# Mutating a minibinder against a gammaproteobacterial PAS domain protein

The target, a PAS domain S-box-containing protein from Gammaproteobacteria, or possibly one domain of it: MSVSVVSAEVAIMSQLSLELFKQSIEKSLDIVLIMEANFEDVGGSTIVYVNQAFCDTFGFSKDEMIGKTPRMLQGEQTDKMTRMEIRVSLKQKKPLTSTILNYTKSGNPLWLDINIVPLEDDSGQVTHFFATERVISENL

The starting design, an 82-residue minibinder: MSLMEELQIQHAKLQKAALEFDEAAKKLGSADAKEVADFKDEVFIVYFAIQDADESQAKELLKQAKALMKKALELKKKLAAQ

Predicted structure:
């Protein structure tokens, strides 16, 4: 990227404050989670952020979710092969879409369309995953 | 037997092997549990690639599946010796 192209991109981004960007995620009507990637632990990636739509939909507070894994949202009827497909896609650092059964804090089923993409640091290493989710059914 | 038919046989064998290691992993120490978990991940990577495969991918995926089944036998022997 030439110096002149980089300068124009910086000017555009300087008009979008970090605070407005944070609000765009927090106030999204779609559910948003951000996870810290963990490729060494059997337990998988841990949640470092959930937006208000997540909290309203699932009934968990932000504090209850930070440090947990998305597996806590799954249950006995959640398809094991779907869980494994998500796990290996993330381990391969691949974006993915899937449909998976989760449960609210009260135990109510939620069928979700999920979209997960890897996020990289400056060195090109995947450090986080960004997930958006949409409820498509509240029945088993 | 066609390559695709052979591939479907290996697809089923990979799933069975991964599930057998799930049960074995419950009784393992941390180092062996990680080795089994890493192997299971290798197995499922190929398993899901087979699920989406067309004929052009069959020969390479069949080679990978057979190699993983050989490693599964070796890993079972290693764990049984402990």
């Amino acid at each position: 990227m030439s110096v002149s192209v980089v300068s124009a991109e910086v000017a555009i981004m300087s008009q979008l404050s970090l605070e407005l960007f944070k609000q765009s995620i927090e106030k999204s009507l779609d559910i948003v989670l951000i996870m810290e990637a963990n490729f060494e632990d059997v337990g998988g990636s841990t949640i470092v952020y959930v937006n208000q739509a997540f909290c309203d939909t699932f009934g968990f507070s932000k504090d209850e979710m930070i440090g947990k894994t998305p597996r806590m949202l799954q249950g006995e009827q959640t398809d094991k092969m779907t869980r494994m497909e998500i796990r290996v896609s993330l381990k391969q650092k691949k974006p993915l879409t899937s449909t998976i059964l989760n449960y609210t804090k009260s135990g109510n089923p939620l069928w979700l369309d999920i979209n997960i993409v890897p996020l990289e640091d400056d060195s090109g290493q995947v450090t986080h995953f960004f997930a958006t989710e949409r409820v498509i059914s509240e029945n088993l | 037997m066609s390559l695709m038919e052979e591939l479907q046989i290996q697809h089923a064998k990979l799933q069975k092997a991964a599930l057998e290691f799930d049960e074995a992993a419950k009784k393992l120490g941390s180092a062996d549990a990680k080795e089994v978990a890493d192997f299971k991940d290798e197995v499922f990577i190929v398993y899901f690639a087979i699920q989406d495969a067309d004929e052009s991918q069959a020969k390479e995926l069949l080679k990978q599946a057979k190699a993983l089944m050989k490693k599964a036998l070796e890993l079972k022997k290693k764990l049984a010796a402990q």

The site is mostly helical. Target residues Met81, Met84 and Val88 form a hydrophobic patch, bordered by Lys80, Glu85, Arg87, Lys91 and Gln92, while loops contribute Glu40, Val42 and Glu76.

The starting binder, our first working design, meets this surface with helix 2. Its Phe44, Ile45, Tyr47 and Phe48 cover the patch, and its Ala37 rests on target Val42. Salt bridges join binder Lys34 to target Glu40, binder Asp38 to target Lys91, and binder Asp41 to target Arg87 and Lys91. All structures and outcomes here are computed, not measured.

## A37W and Y47A

Binder Ala37, against target Val42, becomes tryptophan, and binder Tyr47, against target Met81, becomes alanine. If these mutations are introduced, the predicted verdict for binding is a large impairment. The variant has no reliable placement on the target. Crowding at 37 and lost packing at 47 are both plausible, but this design cannot separate them. Neither is kept.

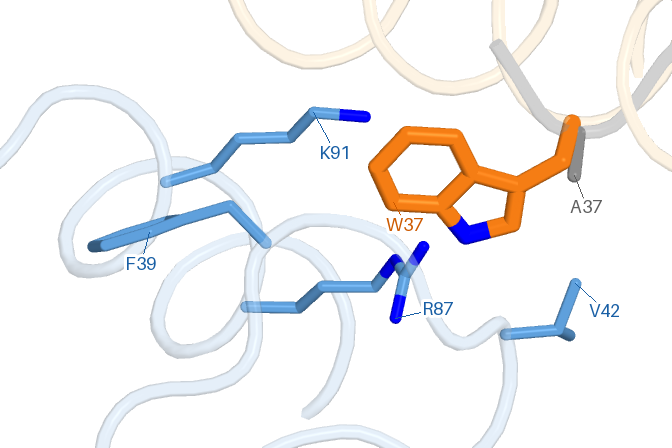
A37W laid onto the earlier pose, with the old side chain gray, the new one orange, and target Phe39, Val42, Arg87 and Lys91 blue. These views use one predicted model apiece and draw its polar contacts as dashes; the text counts only contacts that most of the models share.

## F48Y

Binder Phe48 lies across target Met81, Met84, Glu85 and Val88, and tyrosine adds a hydroxyl to its ring. With F48Y, the modelled association seems to deteriorate sharply. The binding geometry becomes uncertain, perhaps because the hydroxyl finds neither room nor a hydrogen-bond partner to repay its burial. Phe48 stays.

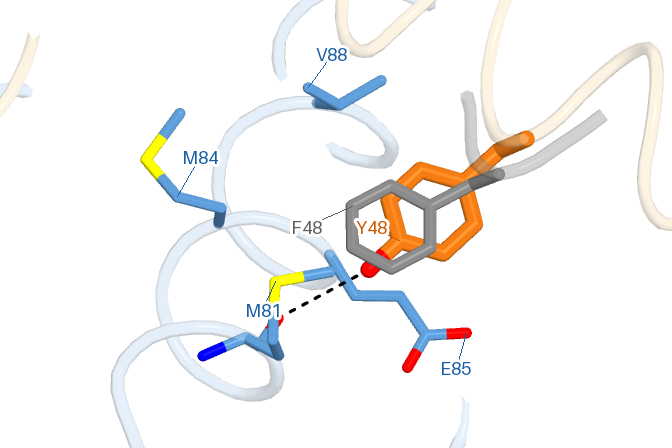
F48Y with target Met81, Met84, Glu85 and Val88.

## F44G

Binder Phe44 presses on target Met81 and Met84, and glycine removes its side chain altogether. In summary, F44G is a large predicted improvement, and it enters the working design.

Gly44 only grazes target Met84 and Val88, but helix 1 gains contacts: binder Ala18 reaches target Met84, and binder Leu19 reaches target Lys80 and Met81. In exchange, binder Asp38 loses its salt bridge to target Lys91, and binder Phe48 leaves target Val88. The ring was probably propping helix 1 away from the surface, and the closer fit appears to outweigh glycine's usual cost in a helix.

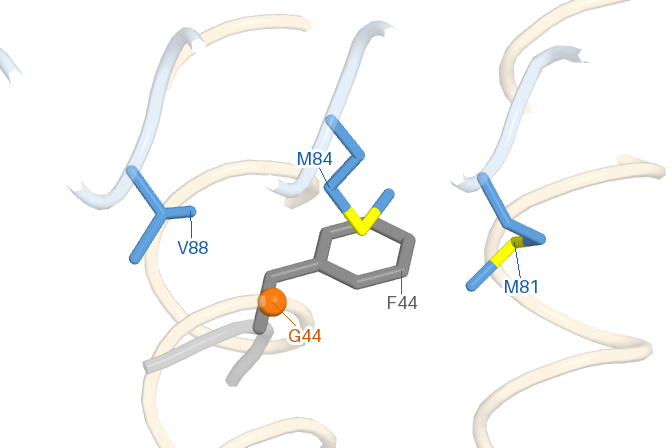
F44G with target Met81, Met84 and Val88.

## L19Q

Binder Leu19, now resting on target Lys80 and Met81, becomes glutamine. If L19Q is introduced, binding is predicted to suffer greatly. Gln19 makes no persistent contact with the target. An amide is presumably a poor partner for methionine and the aliphatic stem of lysine, so we keep leucine.

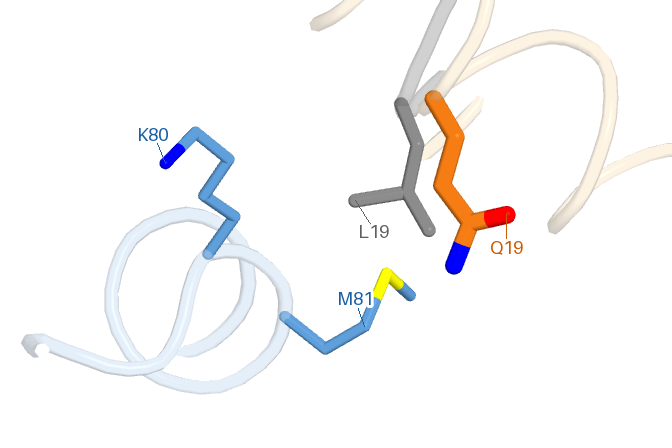
L19Q beside target Lys80 and Met81.

## F48R

Arginine replaces binder Phe48, which in the working design touches target Met81, Met84 and Glu85. With F48R, the computed association seems to weaken severely, and no dependable pose emerges. Arginine could in principle pair with target Glu85, but a charged group likely suits the methionines poorly. As with tyrosine, added polarity does badly here, and Phe48 remains.

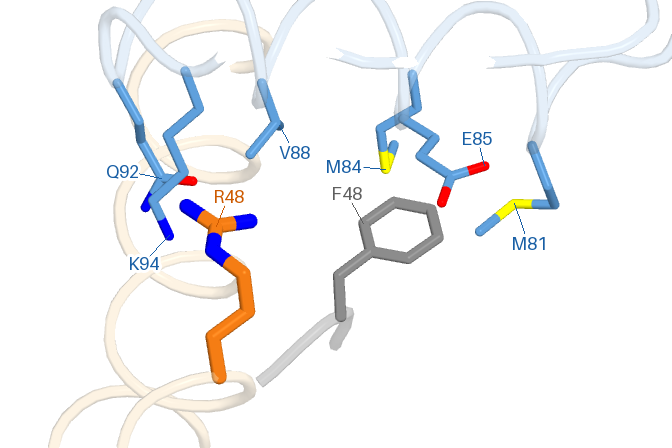
F48R laid onto the earlier pose, with target Met81, Met84, Glu85, Val88, Gln92 and Lys94.

## Y47I

Binder Tyr47 leans on target Met81 and here becomes isoleucine. The summary for Y47I is a large predicted setback. The complex is too uncertain to read contacts from, though a shorter, branched side chain may fail to cover the methionine as a ring does. Tyrosine is retained.

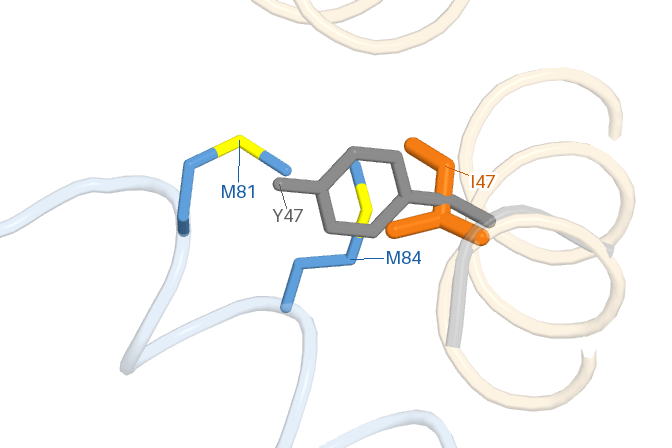
Y47I laid onto the earlier pose, with target Met81 and Met84.

## I45R and F48Y

Binder Ile45, touching target Gln92, becomes arginine, while binder Phe48, on target Met81, Met84 and Glu85, becomes tyrosine. If both are introduced, the expected verdict is a severe impairment, and the binder cannot be placed with confidence. F48Y alone did comparable harm in the starting design, so we learn little about Arg45. Both are dropped.

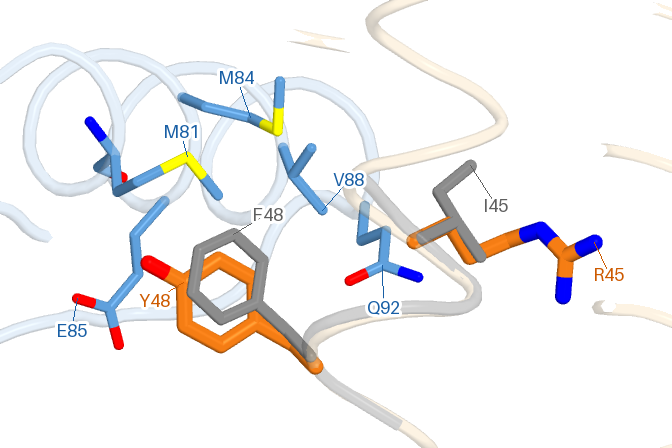
I45R and F48Y laid onto the earlier pose, with target Met81, Met84, Glu85, Val88 and Gln92.

## D41Y

Binder Asp41 nestles against target Arg87 and Lys91 and forms salt bridges with them. With tyrosine in its place, the predicted association seems to deteriorate greatly. There is no trustworthy pose, but the mutation removes a complementary charge and adds bulk, either of which could hurt. Asp41 stays.

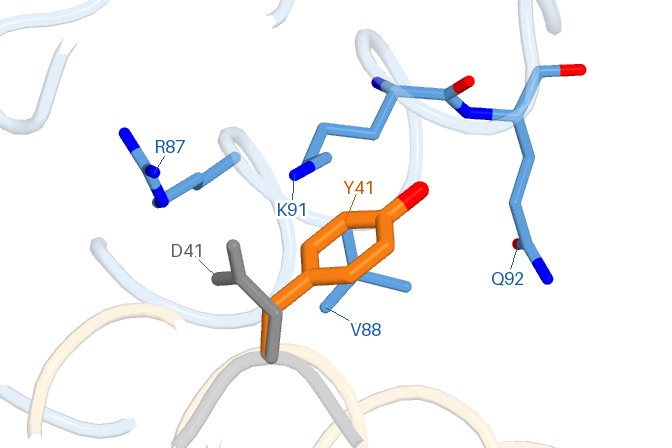
D41Y laid onto the earlier pose, with target Arg87, Val88, Lys91 and Gln92.

## Y47F

This mutation takes only the hydroxyl from binder Tyr47, next to target Met81. In sum, Y47F is a predicted setback, and it is not kept. Phe47 still lies against that methionine, so the contacts do not explain the loss. It is milder than with isoleucine, which suggests that the ring supplies part of tyrosine's value.

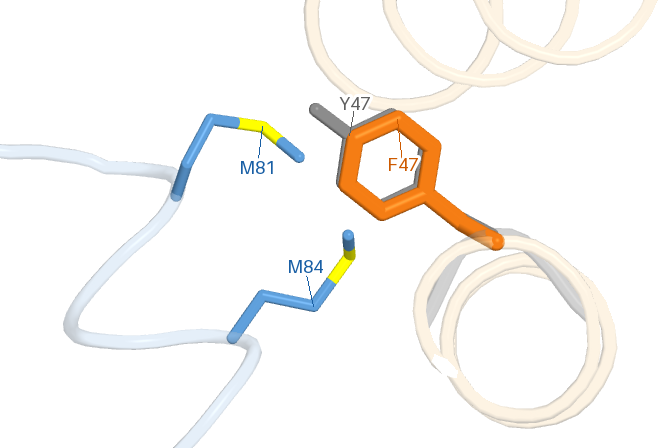
Y47F beside target Met81 and Met84.

## D41T

Threonine, small and neutral, replaces binder Asp41 at target Arg87 and Lys91. If D41T is introduced, the computed verdict for binding is a large impairment. The variant finds no well-defined position. Since threonine is close to aspartate in size, lost charge is a likelier cause than bulk. The working design is unchanged.

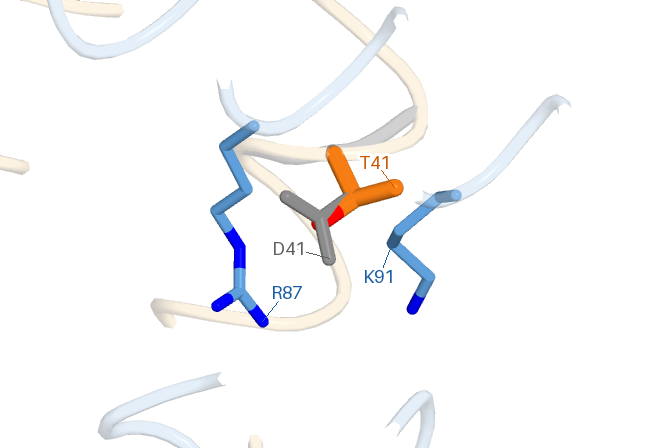
D41T laid onto the earlier pose, with target Arg87 and Lys91.

## D41I

Binder Asp41, the partner of target Arg87 and Lys91, now becomes isoleucine. With D41I, the modelled association seems to deteriorate, though less than with threonine or tyrosine. Ile41 forms no salt bridges but fits against target Arg87, Val88 and Lys91. Hydrophobic packing probably recovers part of what the charge provided. We keep aspartate.

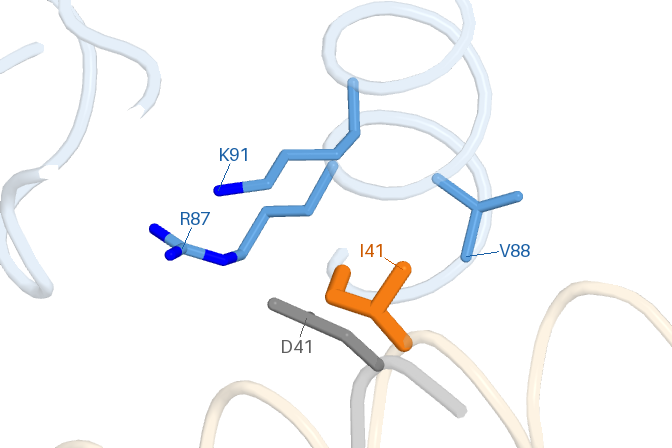
D41I with target Arg87, Val88 and Lys91.

## L19D and S30K

Binder Leu19, on target Lys80 and Met81, becomes aspartate, and binder Ser30, which has no consistent target contact, becomes lysine. The summary for this pair is a major predicted setback, with no reliable pose. Given L19Q, I suspect the loss of leucine's packing, although neither mutation is isolated here. Neither is carried forward.

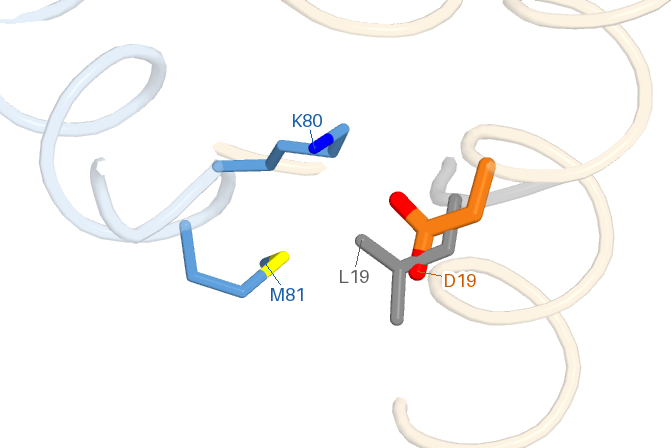
L19D laid onto the earlier pose, with target Lys80 and Met81.

## Q15K and A33E

Binder Gln15, against target Met81, becomes lysine, and binder Ala33, just brushing target Val42, becomes glutamate. If both are introduced, the predicted verdict is an improvement, and they join the working design.

Lys15 keeps the contact with target Met81, and Glu33 now sits properly against target Val42. Both side chains may pack through their methylenes while leaving their charges in solvent. The credit belongs to the pair, since neither is tried alone.

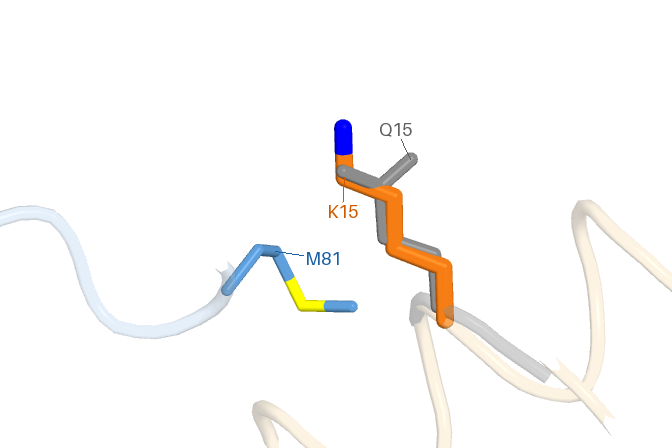
Q15K beside target Met81.

## A37Q

Binder Ala37, resting on target Val42, becomes glutamine. With A37Q, the computed association seems to improve, and the mutation is carried forward. Gln37 retains target Val42 and also reaches target Arg87. A slender, flexible side chain can apparently span the gap between the target's loop and helix. Tryptophan may have been too large for this, though it came only with Y47A.

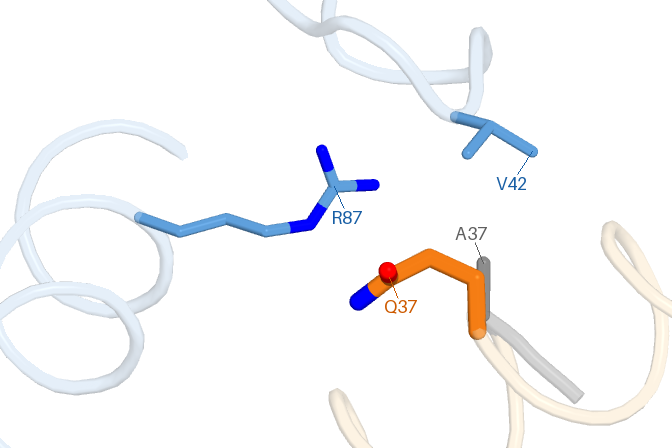
A37Q with target Val42 and Arg87.

## G44F

Binder Gly44, in glancing contact with target Met84 and Val88, returns to phenylalanine. In summary, G44F is a predicted setback. Phe44 regains target Met81 and Met84, and binder Phe48 regains target Val88, but binder Ala18 leaves target Met84 and binder Leu19 leaves target Lys80 and Met81. This reversal supports the idea that the ring holds helix 1 away. Glycine stays.

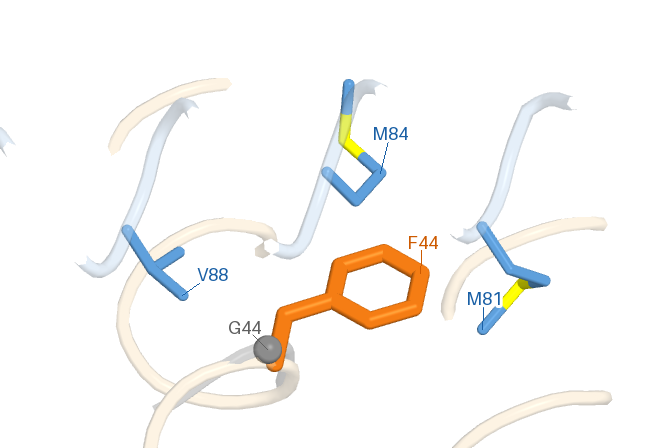
G44F with target Met81, Met84 and Val88.

## L19K

Lysine replaces binder Leu19, which lies on target Lys80 and Met81. If L19K is introduced, binding is expected to be impaired. Lys19 still touches target Met81 but loses target Lys80. Its aliphatic stem probably stands in partly for leucine, while the like charges repel. Leu19 is retained.

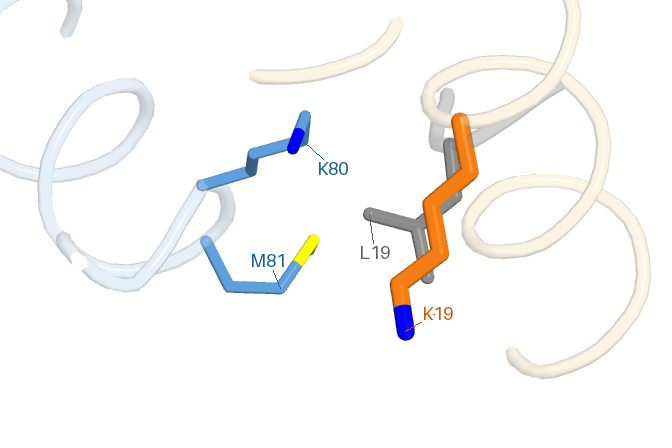
L19K beside target Lys80 and Met81.

## D41Q

Binder Asp41, salt-bridged to target Arg87 and Lys91, becomes glutamine. With D41Q, the predicted association seems to deteriorate steeply, and the pose is unresolved. A neutral amide can make hydrogen bonds but apparently cannot replace a carboxylate between these basic residues. Aspartate stays.

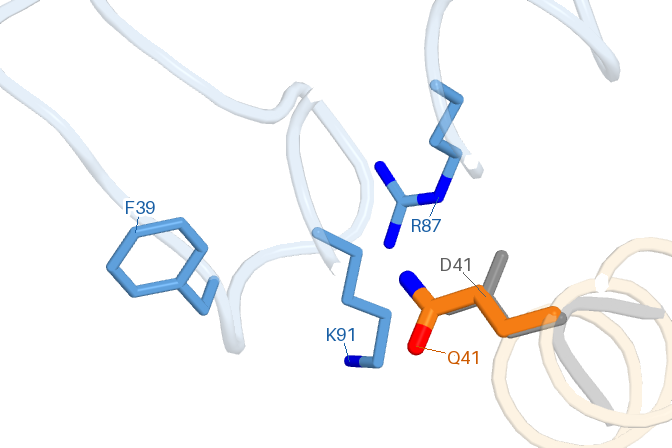
D41Q laid onto the earlier pose, with target Phe39, Arg87 and Lys91.

## The final design

The best design carries Q15K, A33E, A37Q and F44G: MSLMEELQIQHAKLKKAALEFDEAAKKLGSADEKEVQDFKDEVGIVYFAIQDADESQAKELLKQAKALMKKALELKKKLAAQ

It is predicted to bind far better than the start, with a confidently modelled interface. Binder Ile45 now rests on target Val88, and binder Phe48 on target Met84 and Glu85. At the edges, binder Asp22 touches target Lys80, and binder Lys26 forms a salt bridge with target Glu76, though it also lies near the like charge of target Lys80. Binder Lys34 contacts target Val42 and hydrogen-bonds to the backbone of target Glu40.

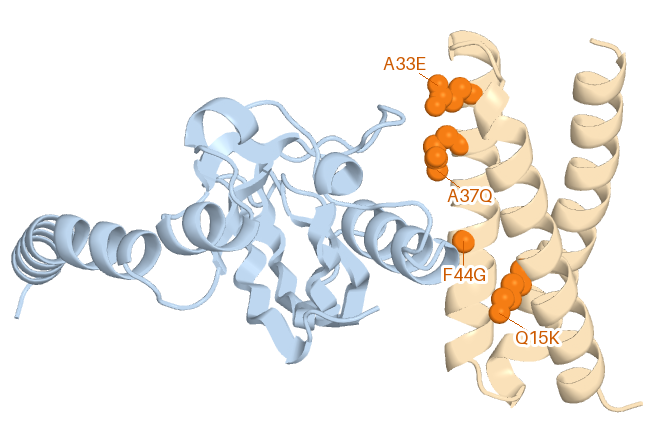
The final complex, with the target pale blue, the binder pale orange, and side chains that differ from the start as orange spheres.

## What this target wants from a binder

The predictions favor two helices seated together on target Met81 and Met84. Glycine at binder position 44 appears to make room for this, letting Ala18 and a hydrophobic Leu19 reach the surface. Beside it they favor tyrosine at 47 and phenylalanine at 48, with aspartate at 41 to meet target Arg87 and Lys91. At the rim they favor longer polar side chains that can also pack: glutamine at 37, and Lys15 with Glu33 as a pair.

They disfavor a bulky ring at binder position 44, polar or charged replacements at 19 and 48, trimming the tyrosine at 47, and losing the negative charge at 41. Even a well-packed side chain can lower predicted binding if it keeps the rest of the binder from the target.